Scientist: The target's chain ends in a tryptophan, and that bulky last residue belongs to the surface we want to bind. The protein is a bacteriocin immunity protein from Lactobacillus acetotolerans, the kind that shields bacteria from a bacteriocin. These are the sequences, target first and then the 63-residue minibinder we start from.
Target: MKKNTDKQLLNDINLALKDNINDKERAVLTDAKQRLEKKKYALRIRRDIELELRPMAVSGKLTKSVGKIYLKIINGEYNDGGIFSGMLNAPGNDMW
Starting binder: MTLAEALDRRDYAIEIYRRIVQNPAYMRVYGMTARQAYDNVLSKMRAVARLFEAQLDRREAAQ

This is the structural model for those sequences.
Amino acid sequence: MKKNTDKQLLNDINLALKDNINDKERAVLTDAKQRLEKKKYALRIRRDIELELRPMAVSGKLTKSVGKIYLKIINGEYNDGGIFSGMLNAPGNDMW
Amino acid sequence: MTLAEALDRRDYAIEIYRRIVQNPAYMRVYGMTARQAYDNVLSKMRAVARLFEAQLDRREAAQ
Repeated sequence: MKKNTDKQLLNDINLALKDNINDKERAVLTDAKQRLEKKKYALRIRRDIELELRPMAVSGKLTKSVGKIYLKIINGEYNDGGIFSGMLNAPGNDMW
Repeated sequence: MTLAEALDRRDYAIEIYRRIVQNPAYMRVYGMTARQAYDNVLSKMRAVARLFEAQLDRREAAQ
């Protein structure tokens, strides 16, 4: 069974997909949903969401529900064991 | 400070911490203990979160 934080992310994504979100937001979240359902590595998925949505985050264009997911990602709320868990303990993490 | 700048500063702080953890000789290079570098990452993460949350609040208020 995947960690509770992976299920929380998937749940938040499913709720956001029900909102009227733009095409880019939908594409990013749909890809993340499929990868989470296939039990892919959640740290990579969360980082990909942040990177893909960053231009819209910076320009203030994220839909409210998608922006809340983005806020939780940057706050580390989907990480097991706190803000830094998994982000800083991954030796050889190519994402950083 | 802009959100883009805060995100860049956060990413830089994370890289400094990762270098220090992997090789403590970097503490002299950056003038930080490992604990100081870790606390610096937390500070930068909080700054990003504050800026982004404020942006969301302003957008909601304007709607």
How does the starting binder sit on that tryptophan?

Colleague: Through I14 on the binder's helix 1, which rests against the target's W96. Nearby, binder Y38, V41, L42 and M45 on helix 3 gather around the target's F84. Further along helix 3, binder F52 reaches a greasy patch that includes the target's L62, Y70, L71 and I74. Charged pairs surround all this: binder D8 and D11 with the target's R47 and R54, binder R10 with its E50, and binder E60 with its K64. Everything here, shapes and outcomes alike, is a structural model's likely but untested prediction. A mutation joins the baseline only if it is predicted to improve binding.

Scientist: Trial 1 is Q55N, on helix 3. Is it likely to be harmful to binding?

Colleague: Yes, likely very harmful, so the baseline stays as it is. The side chain of binder Q55 hydrogen-bonds to the backbone of the target's A57. N55 carries the same amide on a shorter chain and holds no lasting contact with the target. The likely reason is reach.

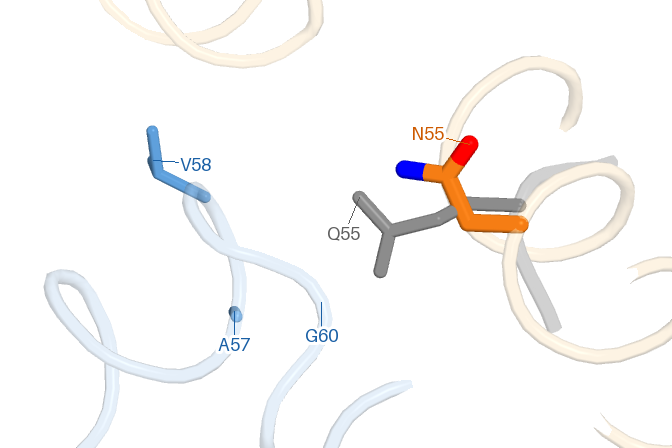
Close-up of Q55N, with the old side chain in gray, the new one in orange and the target's A57, V58 and G60 in blue. Each close-up shows one of several predicted models, with close polar atoms joined by dashes; a bond that most other predictions lack is treated as absent in the text.

Scientist: Trial 2 brings two mutations on helix 3 together, Y38R and L56W. Do they raise, lower or preserve binding to the target?

Colleague: They are predicted to raise it, and both enter the baseline. Binder R38 still lies against the target's F84, as Y38 did. Binder L56 touched only the target's G67, while W56 also covers L62 and K64. Binder I14 and V41 now meet the target's M87, and V21 meets L88. There are losses too, including the salt bridge from binder D11 to the target's R54. The larger, aromatic W56 may account for some of the gain, but the two mutations came together and can't be credited separately.

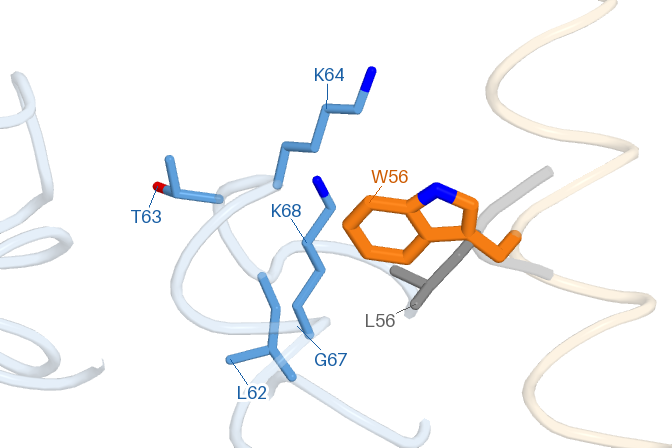
L56W beside the target's L62, T63, K64, G67 and K68.

Scientist: Trial 3 is E60Q, near the end of helix 3. Will it let the binder engage the target more strongly?

Colleague: No, less strongly, by the prediction, and E60 stays. In the current baseline, binder E60 only grazes the target's K64, and Q60 loses even that. Glutamate is negative and lysine positive, so the likely cost is a favorable charge pairing. Glutamine is about the same size but neutral.

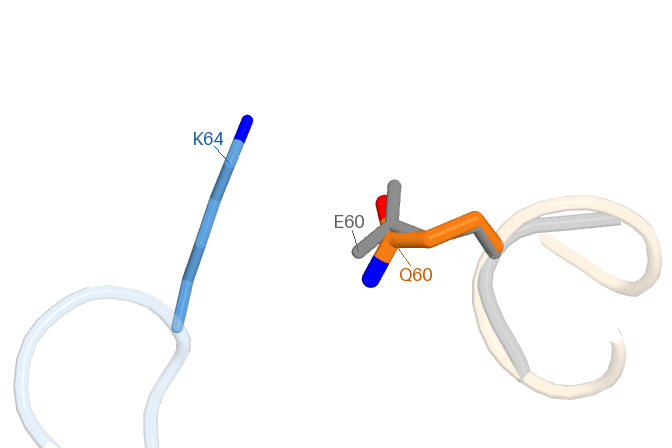
E60Q and the target's K64.

Scientist: Trial 4 keeps E60Q and adds I14K on helix 1. Is the pair likely to be harmful?

Colleague: No, likely neutral, so neither is carried forward. Binder K14 keeps I14's contact with the target's W96 but gives up M87, which binder Y17 and V21 pick up instead. Binder Y17 and R18 both let go of the target's L88. Q60 again has no lasting contact. E60Q alone was predicted to weaken binding, and the contacts don't explain why that cost disappears here.

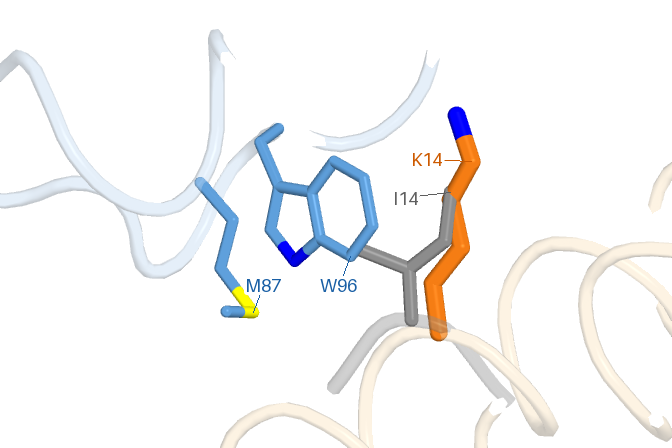
I14K with the target's M87 and W96.

Scientist: Trial 5 is M45K, midway along helix 3. Does it raise, lower or preserve binding?

Colleague: It is expected to lower it, and M45 is kept. Binder M45 sits against the target's I83. K45 leaves that contact, and its side chain hydrogen-bonds to the backbone of the target's M95. Binder D11 also regains its salt bridge with the target's R54, yet binder I14, Y17 and R18 lose contacts with M87, F84 and L88. A charged side chain probably suits this oily stretch less well than methionine.

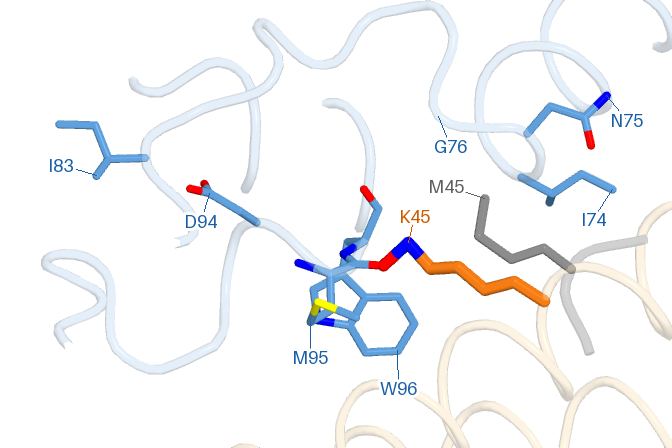
M45K with the target's I74, N75, G76, I83, D94, M95 and W96.

Scientist: Trial 6 tries arginine there, M45R, together with Q55N. Will the binder engage the target more strongly?

Colleague: No, far less strongly, according to the prediction, so both are dropped. Binder R45 does well on paper: it stays against the target's I83, adds N75, and its side chain hydrogen-bonds to the backbone of I74 and N75. N55, however, again has no lasting contact where Q55 held the backbone of A57. Q55N was predicted to be very costly by itself, so it may explain much of this drop. What M45R contributes can't be told apart.

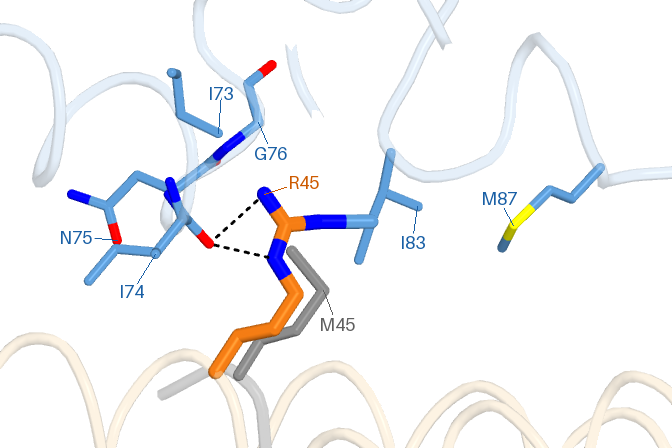
M45R among the target's I73, I74, N75, G76, I83 and M87.

Scientist: Trial 7 is E53L, on helix 3. Is it likely to be harmful to binding?

Colleague: No, likely beneficial, and L53 joins R38 and W56 in the baseline. Binder E53 and L53 both lie against the target's L71, so the contact stays and its character changes. A nonpolar side chain probably suits a leucine better than a charged one does. Binder M45 also gains contact with the target's N75.

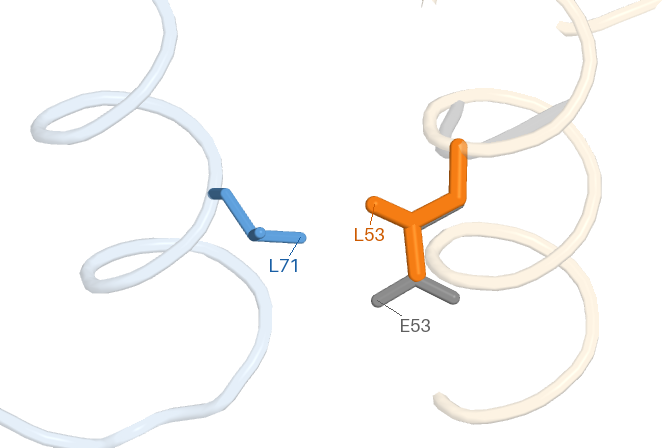
E53L and the target's L71.

Scientist: Trial 8 puts E60Q on this new baseline. Does it raise, lower or preserve binding?

Colleague: The prediction is that it lowers it, as it did by itself before, and E60 remains. The slight touch between binder E60 and the target's K64 goes, and binder M45 loses the target's N75. Losing the negative charge beside a lysine is again the likeliest reason.

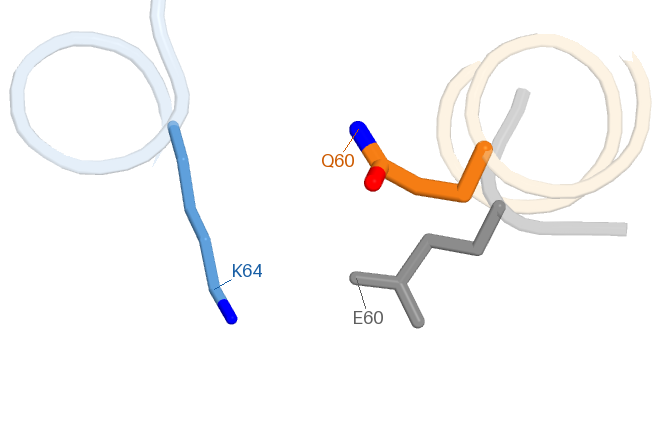
E60Q and the target's K64, in the baseline that carries L53.

Scientist: Trial 9 is V48A, on helix 3. Will it let the binder engage the target more strongly?

Colleague: No, about as strongly, the model predicts, so V48 stays. Binder V48 rests on the target's I74, and the smaller A48 scarcely reaches it. Binder R59 also loses its packing against the target's G60. V48's contact seems to matter little, perhaps because binder F52 covers I74 as well.

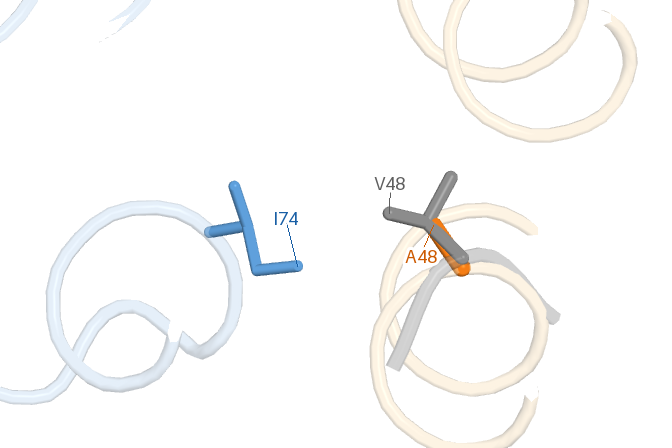
V48A and the target's I74.

Scientist: Trial 10 pairs L53K with R59G, both on helix 3. Is that likely to be harmful?

Colleague: Yes, likely very harmful, and neither is kept. Binder L53 lies on the target's L71, and K53 has no lasting contact. The side chain of binder R59 hydrogen-bonds to the backbone of the target's G60 and L62, and glycine has no side chain to do so. Binder D11 regains the target's R54, which evidently doesn't make up for the rest. The two losses can't be weighed separately.

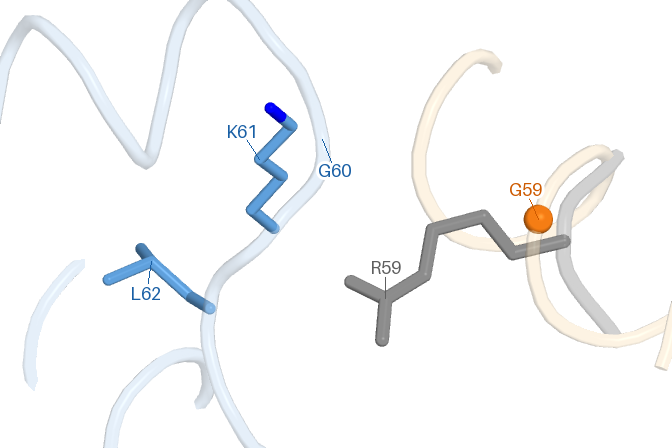
R59G with the target's G60, K61 and L62.

Scientist: Trial 11 combines A49T and Q55N on helix 3. Do they raise, lower or preserve binding?

Colleague: They are predicted to lower it, so the baseline is unchanged. Binder A49 makes only slight contact with the target's I74 and N75, while T49 hydrogen-bonds to N75. On the other side of the ledger, N55 merely brushes the target's A57 and V58, without Q55's hydrogen bond to the A57 backbone. The new bond probably doesn't repay that loss. The predicted drop is smaller than in the earlier trials with Q55N, but whether T49 softens it is unclear.

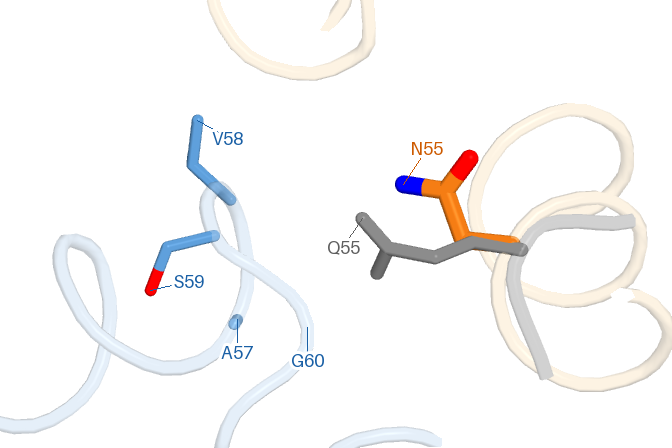
Q55N with the target's A57, V58, S59 and G60.

Scientist: Trial 12 is F52L, in the middle of the helix 3 contact. Will it let the binder engage the target more strongly?

Colleague: No, far less strongly, by the prediction, and F52 stays. Binder F52 touches the target's L62, G67, Y70, L71 and I74, whereas L52 keeps only Y70 and L71. Leucine is also greasy, so the likely shortfall is size, aromatic character or both. The charges suffer as well: binder D11 loses its salt bridge with the target's R47 and comes close to E50, which is also negative.

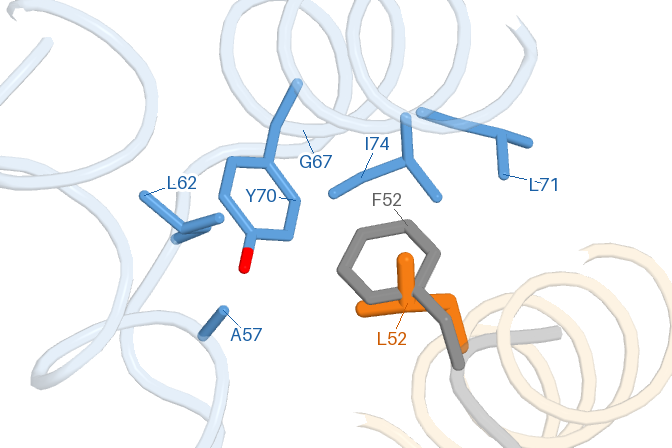
F52L among the target's A57, L62, G67, Y70, L71 and I74.

Scientist: Trial 13 is R59A by itself. Is it likely to be harmful to binding?

Colleague: Yes, likely harmful, so R59 is retained. Its side-chain hydrogen bonds to the backbone of the target's G60 and L62 vanish, and A59 hardly meets G60. Alanine is short and has no polar group to offer, which fits the loss. Binder D11 recovers its salt bridge with the target's R54, again without rescuing the design.

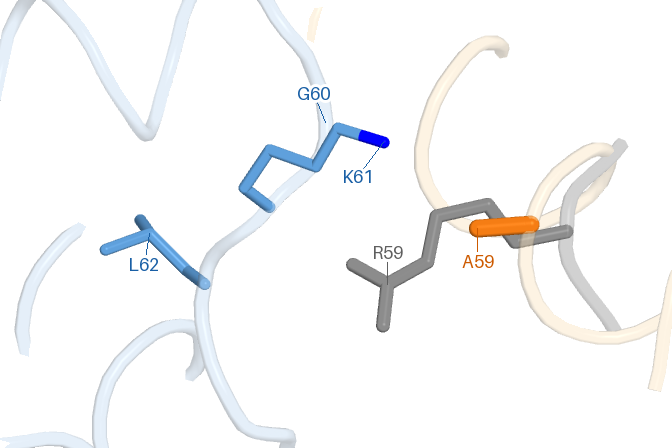
R59A with the target's G60, K61 and L62.

Scientist: Trial 14 joins M27Q, on helix 2, with A49T. Do they raise, lower or preserve binding?

Colleague: They should preserve it, on the prediction, and neither is adopted. Residue 27 of the binder has no lasting contact with the target before or after. T49 again hydrogen-bonds to the target's N75, but binder M45 loses N75 and binder R59 loses its packing against G60. Those small changes may simply offset one another.

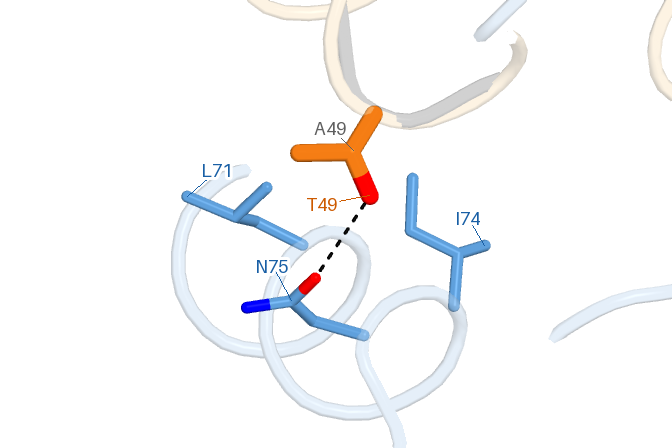
A49T with the target's L71, I74 and N75.

Scientist: Trial 15 is L42A with R59Y, both on helix 3. Will the binder engage the target more strongly?

Colleague: No, far less strongly, the model expects, so both are rejected. Binder L42 fills space against the target's I83 and F84, and A42 barely meets F84. Y59 is large but only skims the target's G60, with none of R59's hydrogen bonds. R59A was also predicted to weaken binding, so part of the loss may lie there. L42A's share remains unknown.

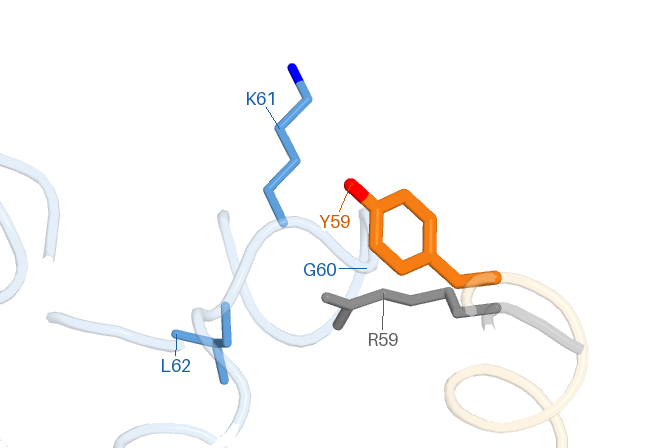
R59Y with the target's G60, K61 and L62.

Scientist: Trial 16 is I14K without a partner. Is it likely to be harmful?

Colleague: No, likely neutral, and I14 remains in the baseline. Binder K14 still rests on the target's W96 and gives up M87, which binder Y17 takes over while losing L88. Lysine's long carbon chain can probably stand in for isoleucine against the tryptophan.

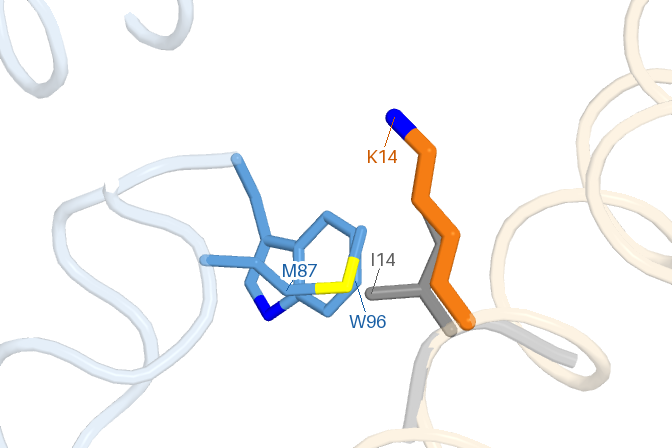
I14K with the target's M87 and W96, in the baseline that carries L53.

Scientist: Trial 17 pairs F52I with E60Y on helix 3. Do they raise, lower or preserve binding?

Colleague: They are predicted to lower it greatly, and both are discarded. Binder I52 keeps only the target's Y70 out of everything F52 covered. Y60 does gain firmer contact with the target's K64 than E60 has, but it brings no negative charge. Since F52L alone was predicted to be very costly, the smaller residue at 52 is a likely contributor. The effect of E60Y can't be isolated.

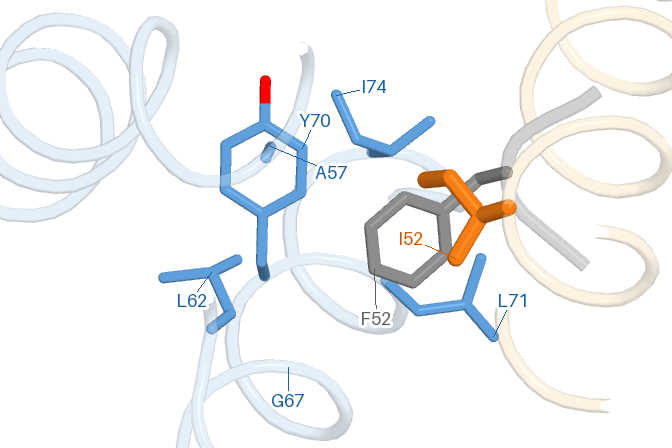
F52I among the target's A57, L62, G67, Y70, L71 and I74.

Scientist: Trial 18 is E60G. Will it let the binder engage the target more strongly?

Colleague: No, less strongly, by the prediction, so E60 stays. Glycine has no side chain, and the light contact with the target's K64 disappears. As with E60Q alone, the negative charge beside the lysine is lost, which is the probable cause.

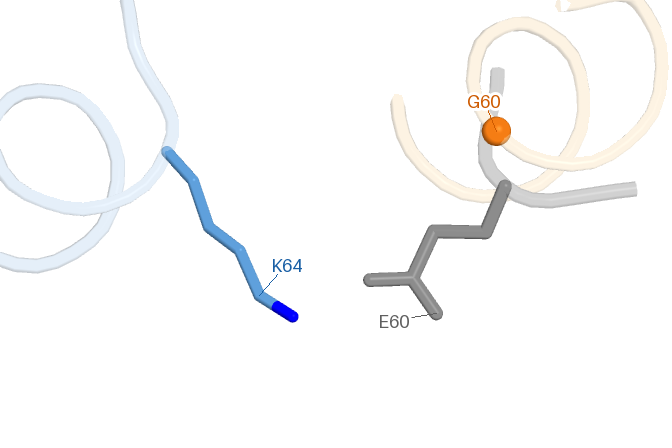
E60G and the target's K64.

Scientist: Trial 19 changes two neighbors on helix 3, Q55R and R59L. Is the pair likely to be harmful to binding?

Colleague: Yes, likely very harmful, and neither is kept. Binder R55 finds a new partner, its side chain hydrogen-bonding to the backbone of the target's V58, but it gives up A57. L59 still lies against the target's G60 but can't form R59's side-chain hydrogen bonds to G60 and L62. That loss of polar contact is a plausible reason, though the shares of the two mutations stay unknown.

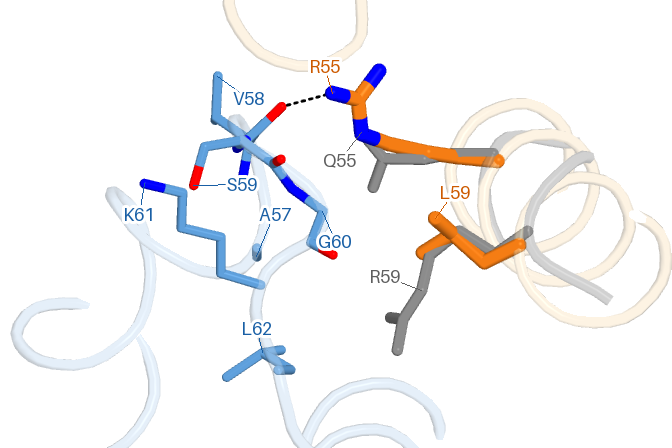
Q55R and R59L with the target's A57, V58, S59, G60, K61 and L62.

Scientist: Which design comes out best overall?

Colleague: The baseline set in trial 7, which is the starting binder with Y38R, L56W and E53L. It is predicted to bind far better than the start, with a confidently modelled interface.
Best design: MTLAEALDRRDYAIEIYRRIVQNPAYMRVYGMTARQARDNVLSKMRAVARLFLAQWDRREAAQ

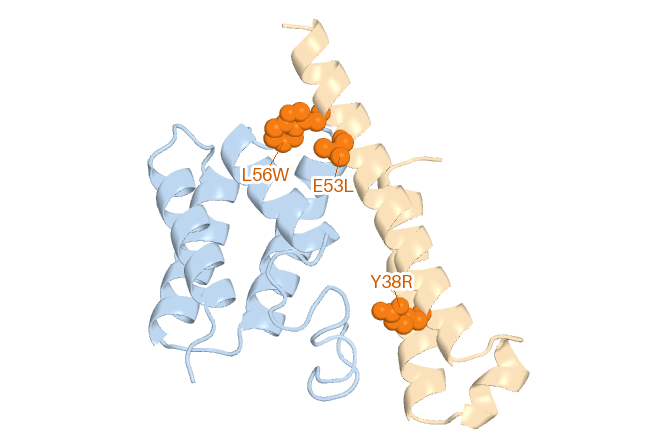
The whole final complex, target in pale blue and binder in pale orange, with the side chains that differ from the start as orange spheres.

Scientist: So what does this target want from a binder?

Colleague: The predictions favor a broad aromatic at binder position 52, over the target's L62, G67, Y70, L71 and I74. Leucine alone falls far short there, and isoleucine does so in company with E60Y. At 53, facing the target's L71, they favor a greasy leucine over glutamate. Lysine there appeared only alongside R59G, so its own cost is uncertain.

The target's loop from A57 to L62 wants long polar side chains that reach its backbone. Keep glutamine at 55, since asparagine looks too short, and arginine at 59, since alanine alone is predicted to weaken binding and every other replacement tried there came in a losing pair.

At 60, a negative charge near the target's K64 seems worth keeping, although E60Q looked neutral when paired with I14K. At 45, methionine is favored over lysine beside the target's I83, and arginine was never tested alone.

Positions 14 and 48 look tolerant: lysine does about as well as isoleucine against W96, and alanine about as well as valine near I74. R38 and W56 belong to the best design, but only as a pair. Above all, avoid giving up the 52, 55 or 59 contacts for a new bond elsewhere. Binder D11's regained salt bridge with the target's R54 never made up for such a loss in these predictions.